Student: The target is an HMA domain-containing protein from Bacteroides graminisolvens, and the sequence may be one domain of it. The binder is a nanobody, and residues are numbered sequentially along each chain.
Target: MKKVFLMLTIVAFSSVVVNAQSHVGHHATTTQKAKTSSTHAMLGVQGNCDMCKARNEKAALGVKGVSSAMWEAKDQKLHVNYNASVTNLSAISKAIAKVGHDTEKDKAIPEVYKALPGCCKYKK
Starting nanobody: QVQLVESGGGLVQAGGSLRLSCAVSGRTFSDLDLGWFRQAPGKEREFVATIFSVADITLYADSVKGRFTISRDTAKNMVFLQMNSLKIEDTALYYCAVFRPEPRSGSSQGSYYIYWGQGTQVTVSS

Backbone model:
Amino acid sequence: MKKVFLMLTIVAFSSVVVNAQSHVGHHATTTQKAKTSSTHAMLGVQGNCDMCKARNEKAALGVKGVSSAMWEAKDQKLHVNYNASVTNLSAISKAIAKVGHDTEKDKAIPEVYKALPGCCKYKK
Amino acid sequence: QVQLVESGGGLVQAGGSLRLSCAVSGRTFSDLDLGWFRQAPGKEREFVATIFSVADITLYADSVKGRFTISRDTAKNMVFLQMNSLKIEDTALYYCAVFRPEPRSGSSQGSYYIYWGQGTQVTVSS
């Protein structure tokens, strides 16, 4: 239910500003809560079936910094959320290609693709 | 450079089990994609199983799925193939393998390479 993108702090004053401060003047007393950032992206990923969905999502989630991944055969897209301070879309793409599925950025190793179950053979 | 030493092969009756082991050295083990291939006499080498460094995702050839299990022990730099319910058709020379994408060597795509060892013979009799 709850999304993984994280809050900036906020309101609680703790975030911006400067405004809710203690008095003494000082910027030095303004404490912001640790920010976490989350980047949403889509990556083209080829596949056919529910086993492809499971493999693509597991590979993406195995990259440190990825918080969610959902791939659908109908649109051939992986929807992913990740912490851009820790990882990037290129690393996610390489992890997926490593396990046998071409992405828009990287191609699967032929021997690994050849070993995929028959329902996962998306190349024609 | 990576070195691979297989062991654990032998003669076993159909229906039996064997566990193959492979000692891996030369590079950081936890980053390696590891697998097993096999070659029967007169046939091409074929894929058996792999365990990938990402999330320890495994992949099996259809002919062995449900009967073989690949695993690894990172502390001992070992990869294993547990082979259960062996069939005469499983008779082959079994190779431990490491495979990786070719790093920026100028290849534009699709490049990779596989290192493998000398193999260990598995013979299944009726």
Structures and outcomes alike are computed, and no experiment has yet checked any of them. The first variant carries L59V in CDR2 plus Q109D and Y112H in CDR3. How does it do?

Tutor: Its predicted affinity falls sharply, so the starting design stays the current lead. There, Leu59 rests against the target's Ala115 and Leu116, while Tyr112 covers Ile109, Pro110 and Glu111 and hydrogen-bonds to Glu111. Gln109 has no steady contact. The variant gets no reliable placement, so its new contacts can't be read. One plausible factor is Tyr112 giving way to a smaller, more polar ring, but the three mutations can't be separated.

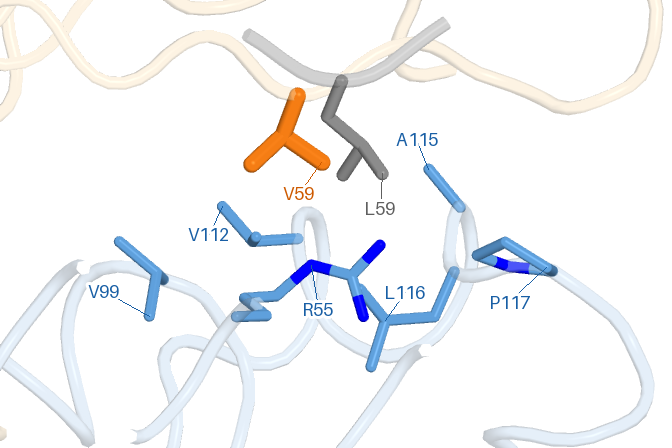
L59V in close-up, old side chain gray and new one orange, with target residues including Val99, Ala115 and Leu116 in blue. Only one of the repeated predictions is pictured each time, with dashes for its possible hydrogen bonds; the text goes by what most predictions agree on, which may be fewer bonds.

Student: Next is D33R in CDR1 with P101S in CDR3. What happens when that acid becomes a base?

Tutor: The predicted effect is strongly negative, and neither mutation is kept. In the current lead, Asp33 lies against the target's Lys98 and forms a salt bridge with it. Arginine would put a positive charge near another positive charge, which probably hurts. Pro101 touches nothing steadily, so its share is unclear, and the model again gives no dependable pose.

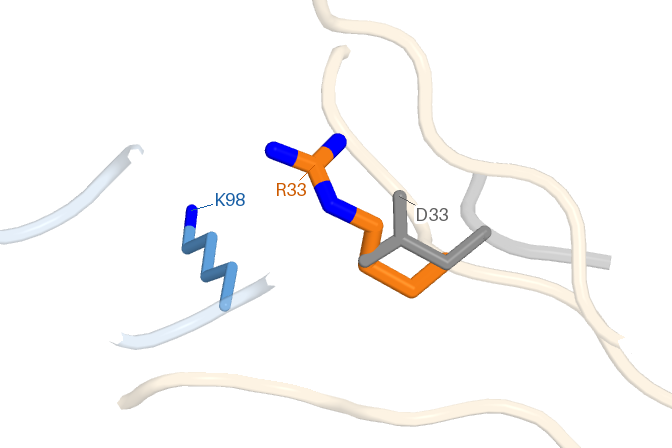
D33R in close-up, with the target's Lys98.

Student: Then S53N in CDR2, with R100G and Y112D in CDR3. Does the target accept an acid at 112?

Tutor: This variant comes out far behind in the prediction, and the current lead is unchanged. Ser53 hydrogen-bonds to the target's Lys98 before the change, Arg100 makes no steady contact, and Tyr112 has the contacts described earlier. Asp112 swaps a broad aromatic ring for a small charged group, a likely poor match for Ile109. That remains an inference, since three mutations arrive together without a trustworthy pose.

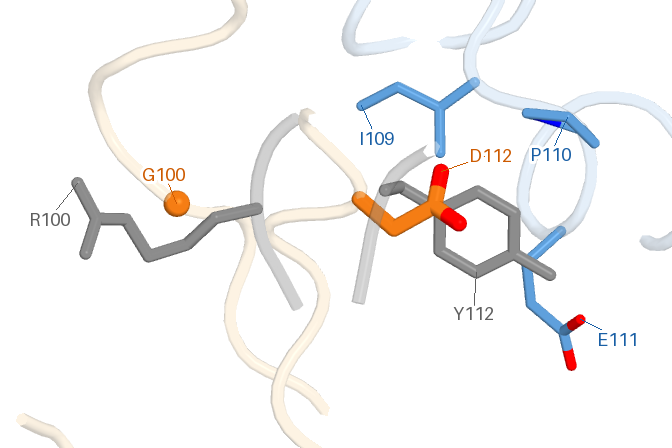
Y112D and R100G in close-up, with the target's Ile109, Pro110 and Glu111.

Student: What about D33Q, joined by P101V and G110V in CDR3? Glutamine is at least neutral.

Tutor: Predicted affinity again drops a long way, so Asp33 stays. Glutamine is polar but uncharged, so it can't keep the salt bridge to the target's Lys98, and that may be part of the loss. Pro101 and Gly110 have no steady contacts in the current lead, and nothing here isolates their effects. No pose is clear enough to show what replaces the old contacts.

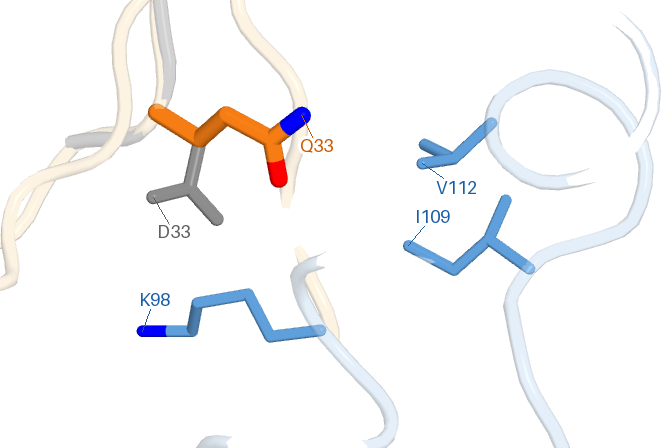
D33Q in close-up, the variant laid onto the earlier design's pose, with the target's Lys98, Ile109 and Val112.

Student: Now two CDR2 mutations, F52H and L59F, plus P101W in CDR3. Is more aromatic surface useful?

Tutor: Not in this combination: the prediction puts it far behind. Phe52 starts out against the target's Lys98, Val99 and Val112. Histidine is smaller and more polar, so it probably suits the two valines less well. Leu59 and Pro101 change at the same time, though, and the variant's placement is too uncertain to assign blame.

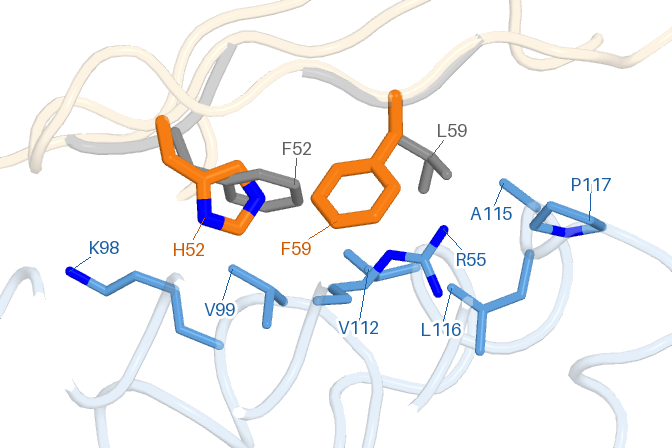
L59F and F52H in close-up, the variant laid onto the earlier design's pose, with target residues including Lys98, Val99, Val112 and Ala115.

Student: L59I comes alone. What does it do?

Tutor: Predicted affinity holds level, and Leu59 is retained. Isoleucine still rests against the target's Ala115 and Leu116, and also reaches Val99. The two side chains are equally greasy and similar in size, which probably explains the near tie. The extra contact brings no visible gain.

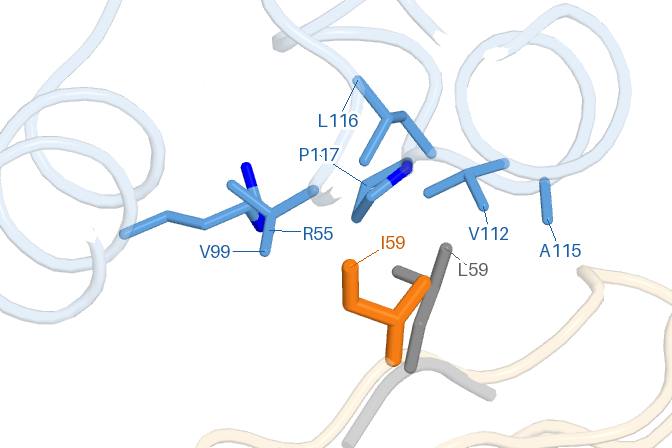
L59I in close-up, with target residues including Val99, Ala115 and Leu116.

Student: The next variant pairs F52L with I57E, both in CDR2. Could Glu57 use the nearby lysine?

Tutor: The variant comes out behind in the prediction, so both mutations are dropped. Ile57 sits against the target's Lys58, Ala59 and Val99. A glutamate might pair with Lys58, but it would also bring charge to a largely apolar patch, a likely cost. Leu52 gives up an aromatic ring as well, and without a confident pose the two effects stay tangled.

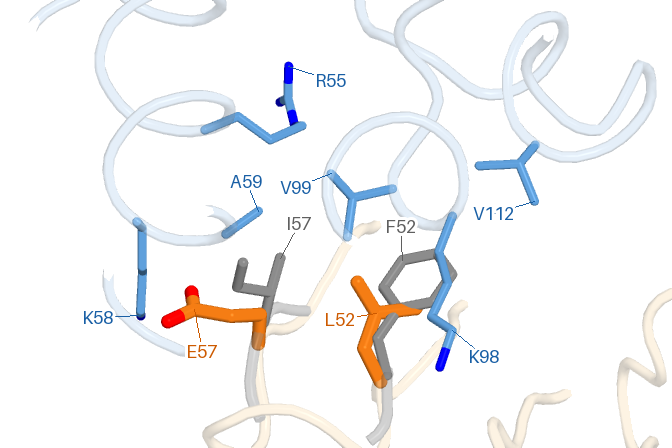
I57E and F52L in close-up, the variant laid onto the earlier design's pose, with target residues including Lys58, Ala59, Lys98 and Val99.

Student: And A55P with L59Y, again in CDR2?

Tutor: The predicted effect is neutral, and the current lead stands. The pose shifts. Ala55 lies on the target's Lys58, whereas Pro55 meets Gly62 and Ala95; Tyr59 only grazes Arg55, Val112 and Leu116. Elsewhere, the binder's Phe37 reaches Glu111, Phe99 reaches Ile109, and the backbone of Val54 hydrogen-bonds to Lys98. Against that, Phe52 loses Val99, and Val54 loses Ala59 and Gly62. Gains and losses may simply offset each other.

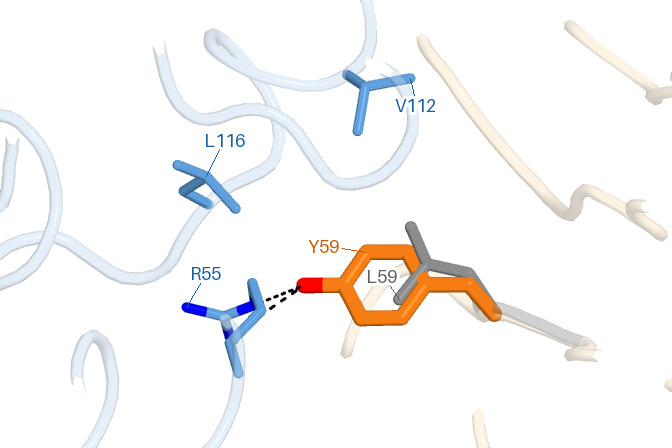
L59Y in close-up, the old binder laid onto the new pose, with the target's Arg55, Val112 and Leu116.

Student: Q109L is a single mutation in CDR3. Does a greasy side chain help there?

Tutor: Yes, it comes out ahead in the prediction, and Q109L becomes part of the current lead. Gln109 had no steady contact; Leu109 lightly touches the target's Lys94, Asp106 and Lys107. Leucine may rest more easily than glutamine against the carbon chains of the lysines. Such light contacts don't fully explain the gain, but the credit belongs to this mutation alone.

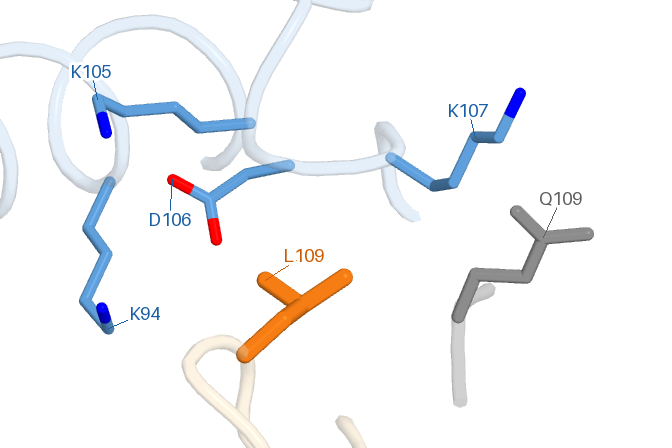
Q109L in close-up, the old binder laid onto the new pose, with the target's Lys94, Lys105, Asp106 and Lys107.

Student: On top of Leu109, the next variant adds V54H in CDR2 and S107G and Y112F in CDR3.

Tutor: The predicted effect is positive, and all three mutations are carried forward. Tyr112 now lies only on the target's Ile109, while Phe112 covers Lys94, Ala97, Lys98 and Ile109. His54 trades Val54's contacts with Ala59 and Gly62 for a light touch on Gly62 and Val63, and residue 107 touches nothing steadily either way. As the pose shifts, Phe37 gains Glu111, Phe99 gains Ile109 and Leu109 gains Lys105, while Ala55 loses Lys58. The wider apolar contact of Phe112 is a likely contributor, not a proven one.

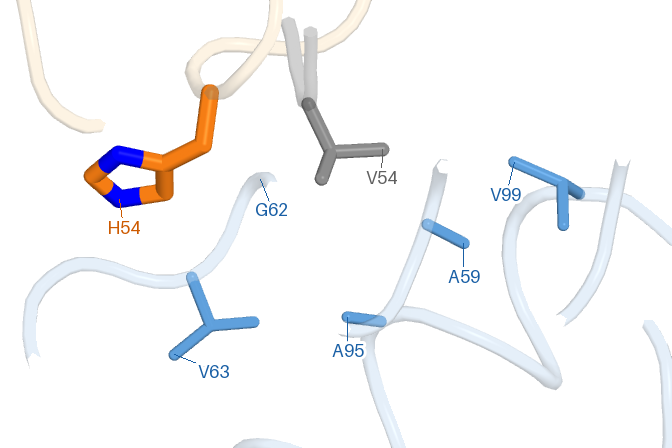
V54H in close-up, with target residues including Ala59, Gly62 and Val63.

Student: Position 57 changes again, to the opposite charge: I57R, with S111Y in CDR3.

Tutor: Predicted affinity falls sharply, and neither mutation is kept. Ile57 sits on the target's Lys58, Ala59 and Val99, while Ser111 just brushes Asp106. Arginine, like glutamate before it, would place a charge against apolar Ala59 and Val99, which probably costs binding in the model. Tyr111 could matter too, and the pose is too unsure to tell.

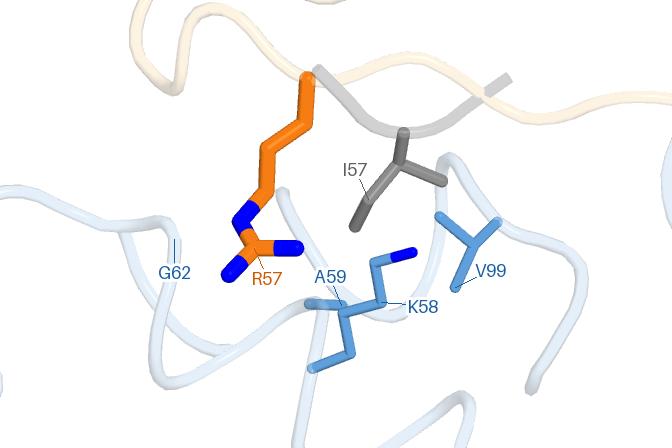
I57R in close-up, with the target's Lys58, Ala59, Gly62 and Val99.

Student: What about D33V in CDR1, with G110H and S111A in CDR3?

Tutor: This one comes out behind in the prediction, and the current lead stays. Here the pose is readable. Val33 still lies against the target's Lys98 but has no charge to form the salt bridge, the likeliest reason for the drop. His110 keeps the backbone hydrogen bonds to Lys105 and Lys107. Ala111 loses the faint contact with Asp106, and Phe112 loses Lys94, so the blame may be shared.

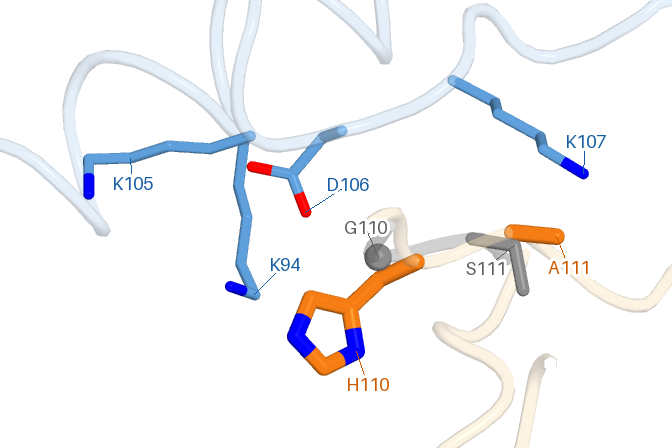
G110H and S111A in close-up, with the target's Lys94, Lys105, Asp106 and Lys107.

Student: Next, F52Y in CDR2 with F99I in CDR3.

Tutor: Predicted affinity rises, and both mutations join the current lead. Phe52 lay on the target's Lys98 and Val99. Tyr52 stays on Lys98, and its side chain hydrogen-bonds to that residue's backbone, though the Val99 contact goes. Ile99 keeps Phe99's contact with Ile109. The new hydrogen bond is a reasonable explanation, but this pair alone can't prove it.

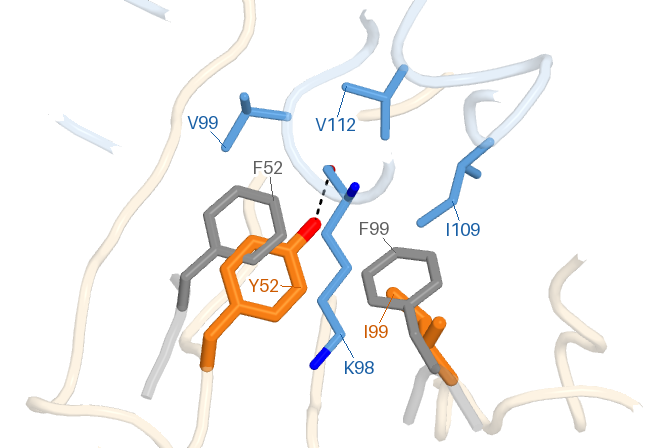
F52Y and F99I in close-up, with the target's Lys98, Val99, Ile109 and Val112.

Student: Then Y52F, alone, can test that. What does it show?

Tutor: The variant falls behind in the prediction, so Tyr52 stays. Phe52 regains the target's Val99 and keeps Lys98, but loses the hydrogen bond to Lys98's backbone. The two side chains differ only by a hydroxyl, so that polar group probably outweighs the extra apolar contact. With Ile99 in place, tyrosine is favored over phenylalanine; what F99I adds is still unresolved.

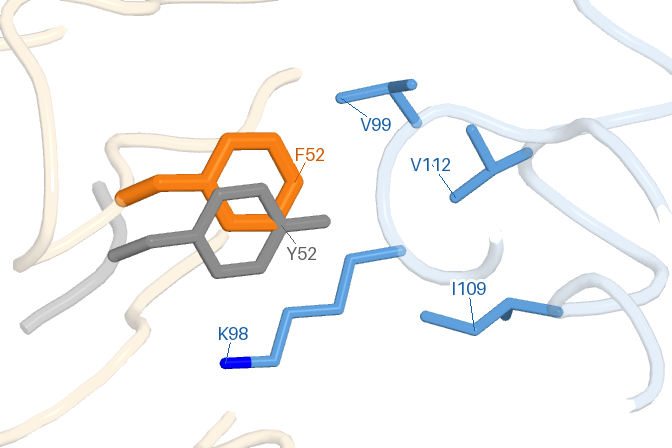
Y52F in close-up, with the target's Lys98, Val99, Ile109 and Val112.

Student: And G110K, alone in CDR3?

Tutor: The predicted effect is negative, and Gly110 is kept. Its backbone hydrogen bonds with the target's Lys105 and Lys107 disappear, as do Leu109's contacts with both lysines. Ser111 gains contact and a hydrogen bond with Asp106, plus a side-chain hydrogen bond to Lys107's backbone, but these don't make up the difference. A bulky positive side chain beside two lysines is probably unwelcome.

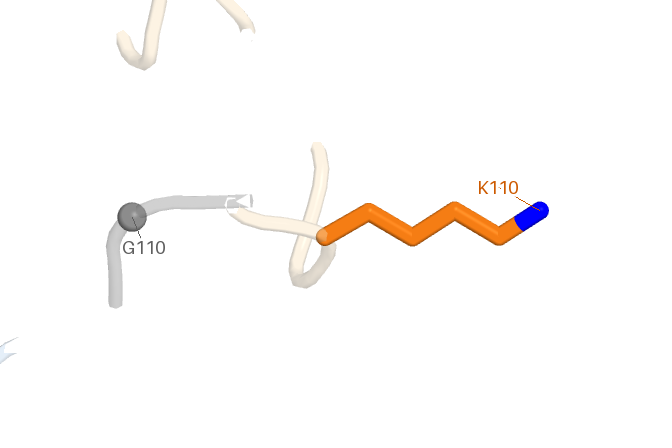
G110K in close-up, the old binder laid onto the new pose, with no target residue close enough to be drawn.

Student: Which design is best overall, and what has changed?

Tutor: It is the lead carrying F52Y, V54H, F99I, S107G, Q109L and Y112F. It is predicted to be far better than the start, with moderate confidence in its interface.
Final nanobody: QVQLVESGGGLVQAGGSLRLSCAVSGRTFSDLDLGWFRQAPGKEREFVATIYSHADITLYADSVKGRFTISRDTAKNMVFLQMNSLKIEDTALYYCAVIRPEPRSGGSLGSFYIYWGQGTQVTVSS

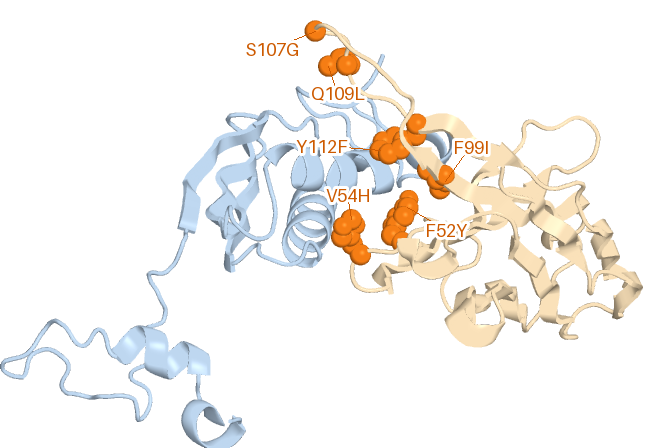
The whole final complex, target pale blue and binder pale orange, with the side chains that differ from the start as orange spheres.

Student: So what does this target want from a binder?

Tutor: The predictions favor an acid at 33, facing the target's Lys98: arginine, glutamine and valine all came in losing variants, though never alone. At 52 they favor tyrosine, which covers Lys98 and hydrogen-bonds to its backbone. Position 57 seems to want an apolar side chain, since variants with either charge there lost. Position 59 accepts leucine or isoleucine about equally.

In CDR3, leucine at 109 suits the lysine-rich loop, and glycine at 110 is better than lysine. Phenylalanine at 112 appears to suit Ile109 and the helix around Lys98, while histidine and aspartate there came only in losing combinations. Isoleucine at 99 also keeps contact with Ile109. In the framework, Phe37 and Phe47 cover Glu111, with Phe47 also reaching Val112 and Ala115, and Glu44 pairs with Lys114; none of these three was varied.

What to avoid, then, is losing the acid that faces Lys98, putting charge on the apolar patch at Ala59 and Val99, or adding a positive side chain beside Lys105 and Lys107.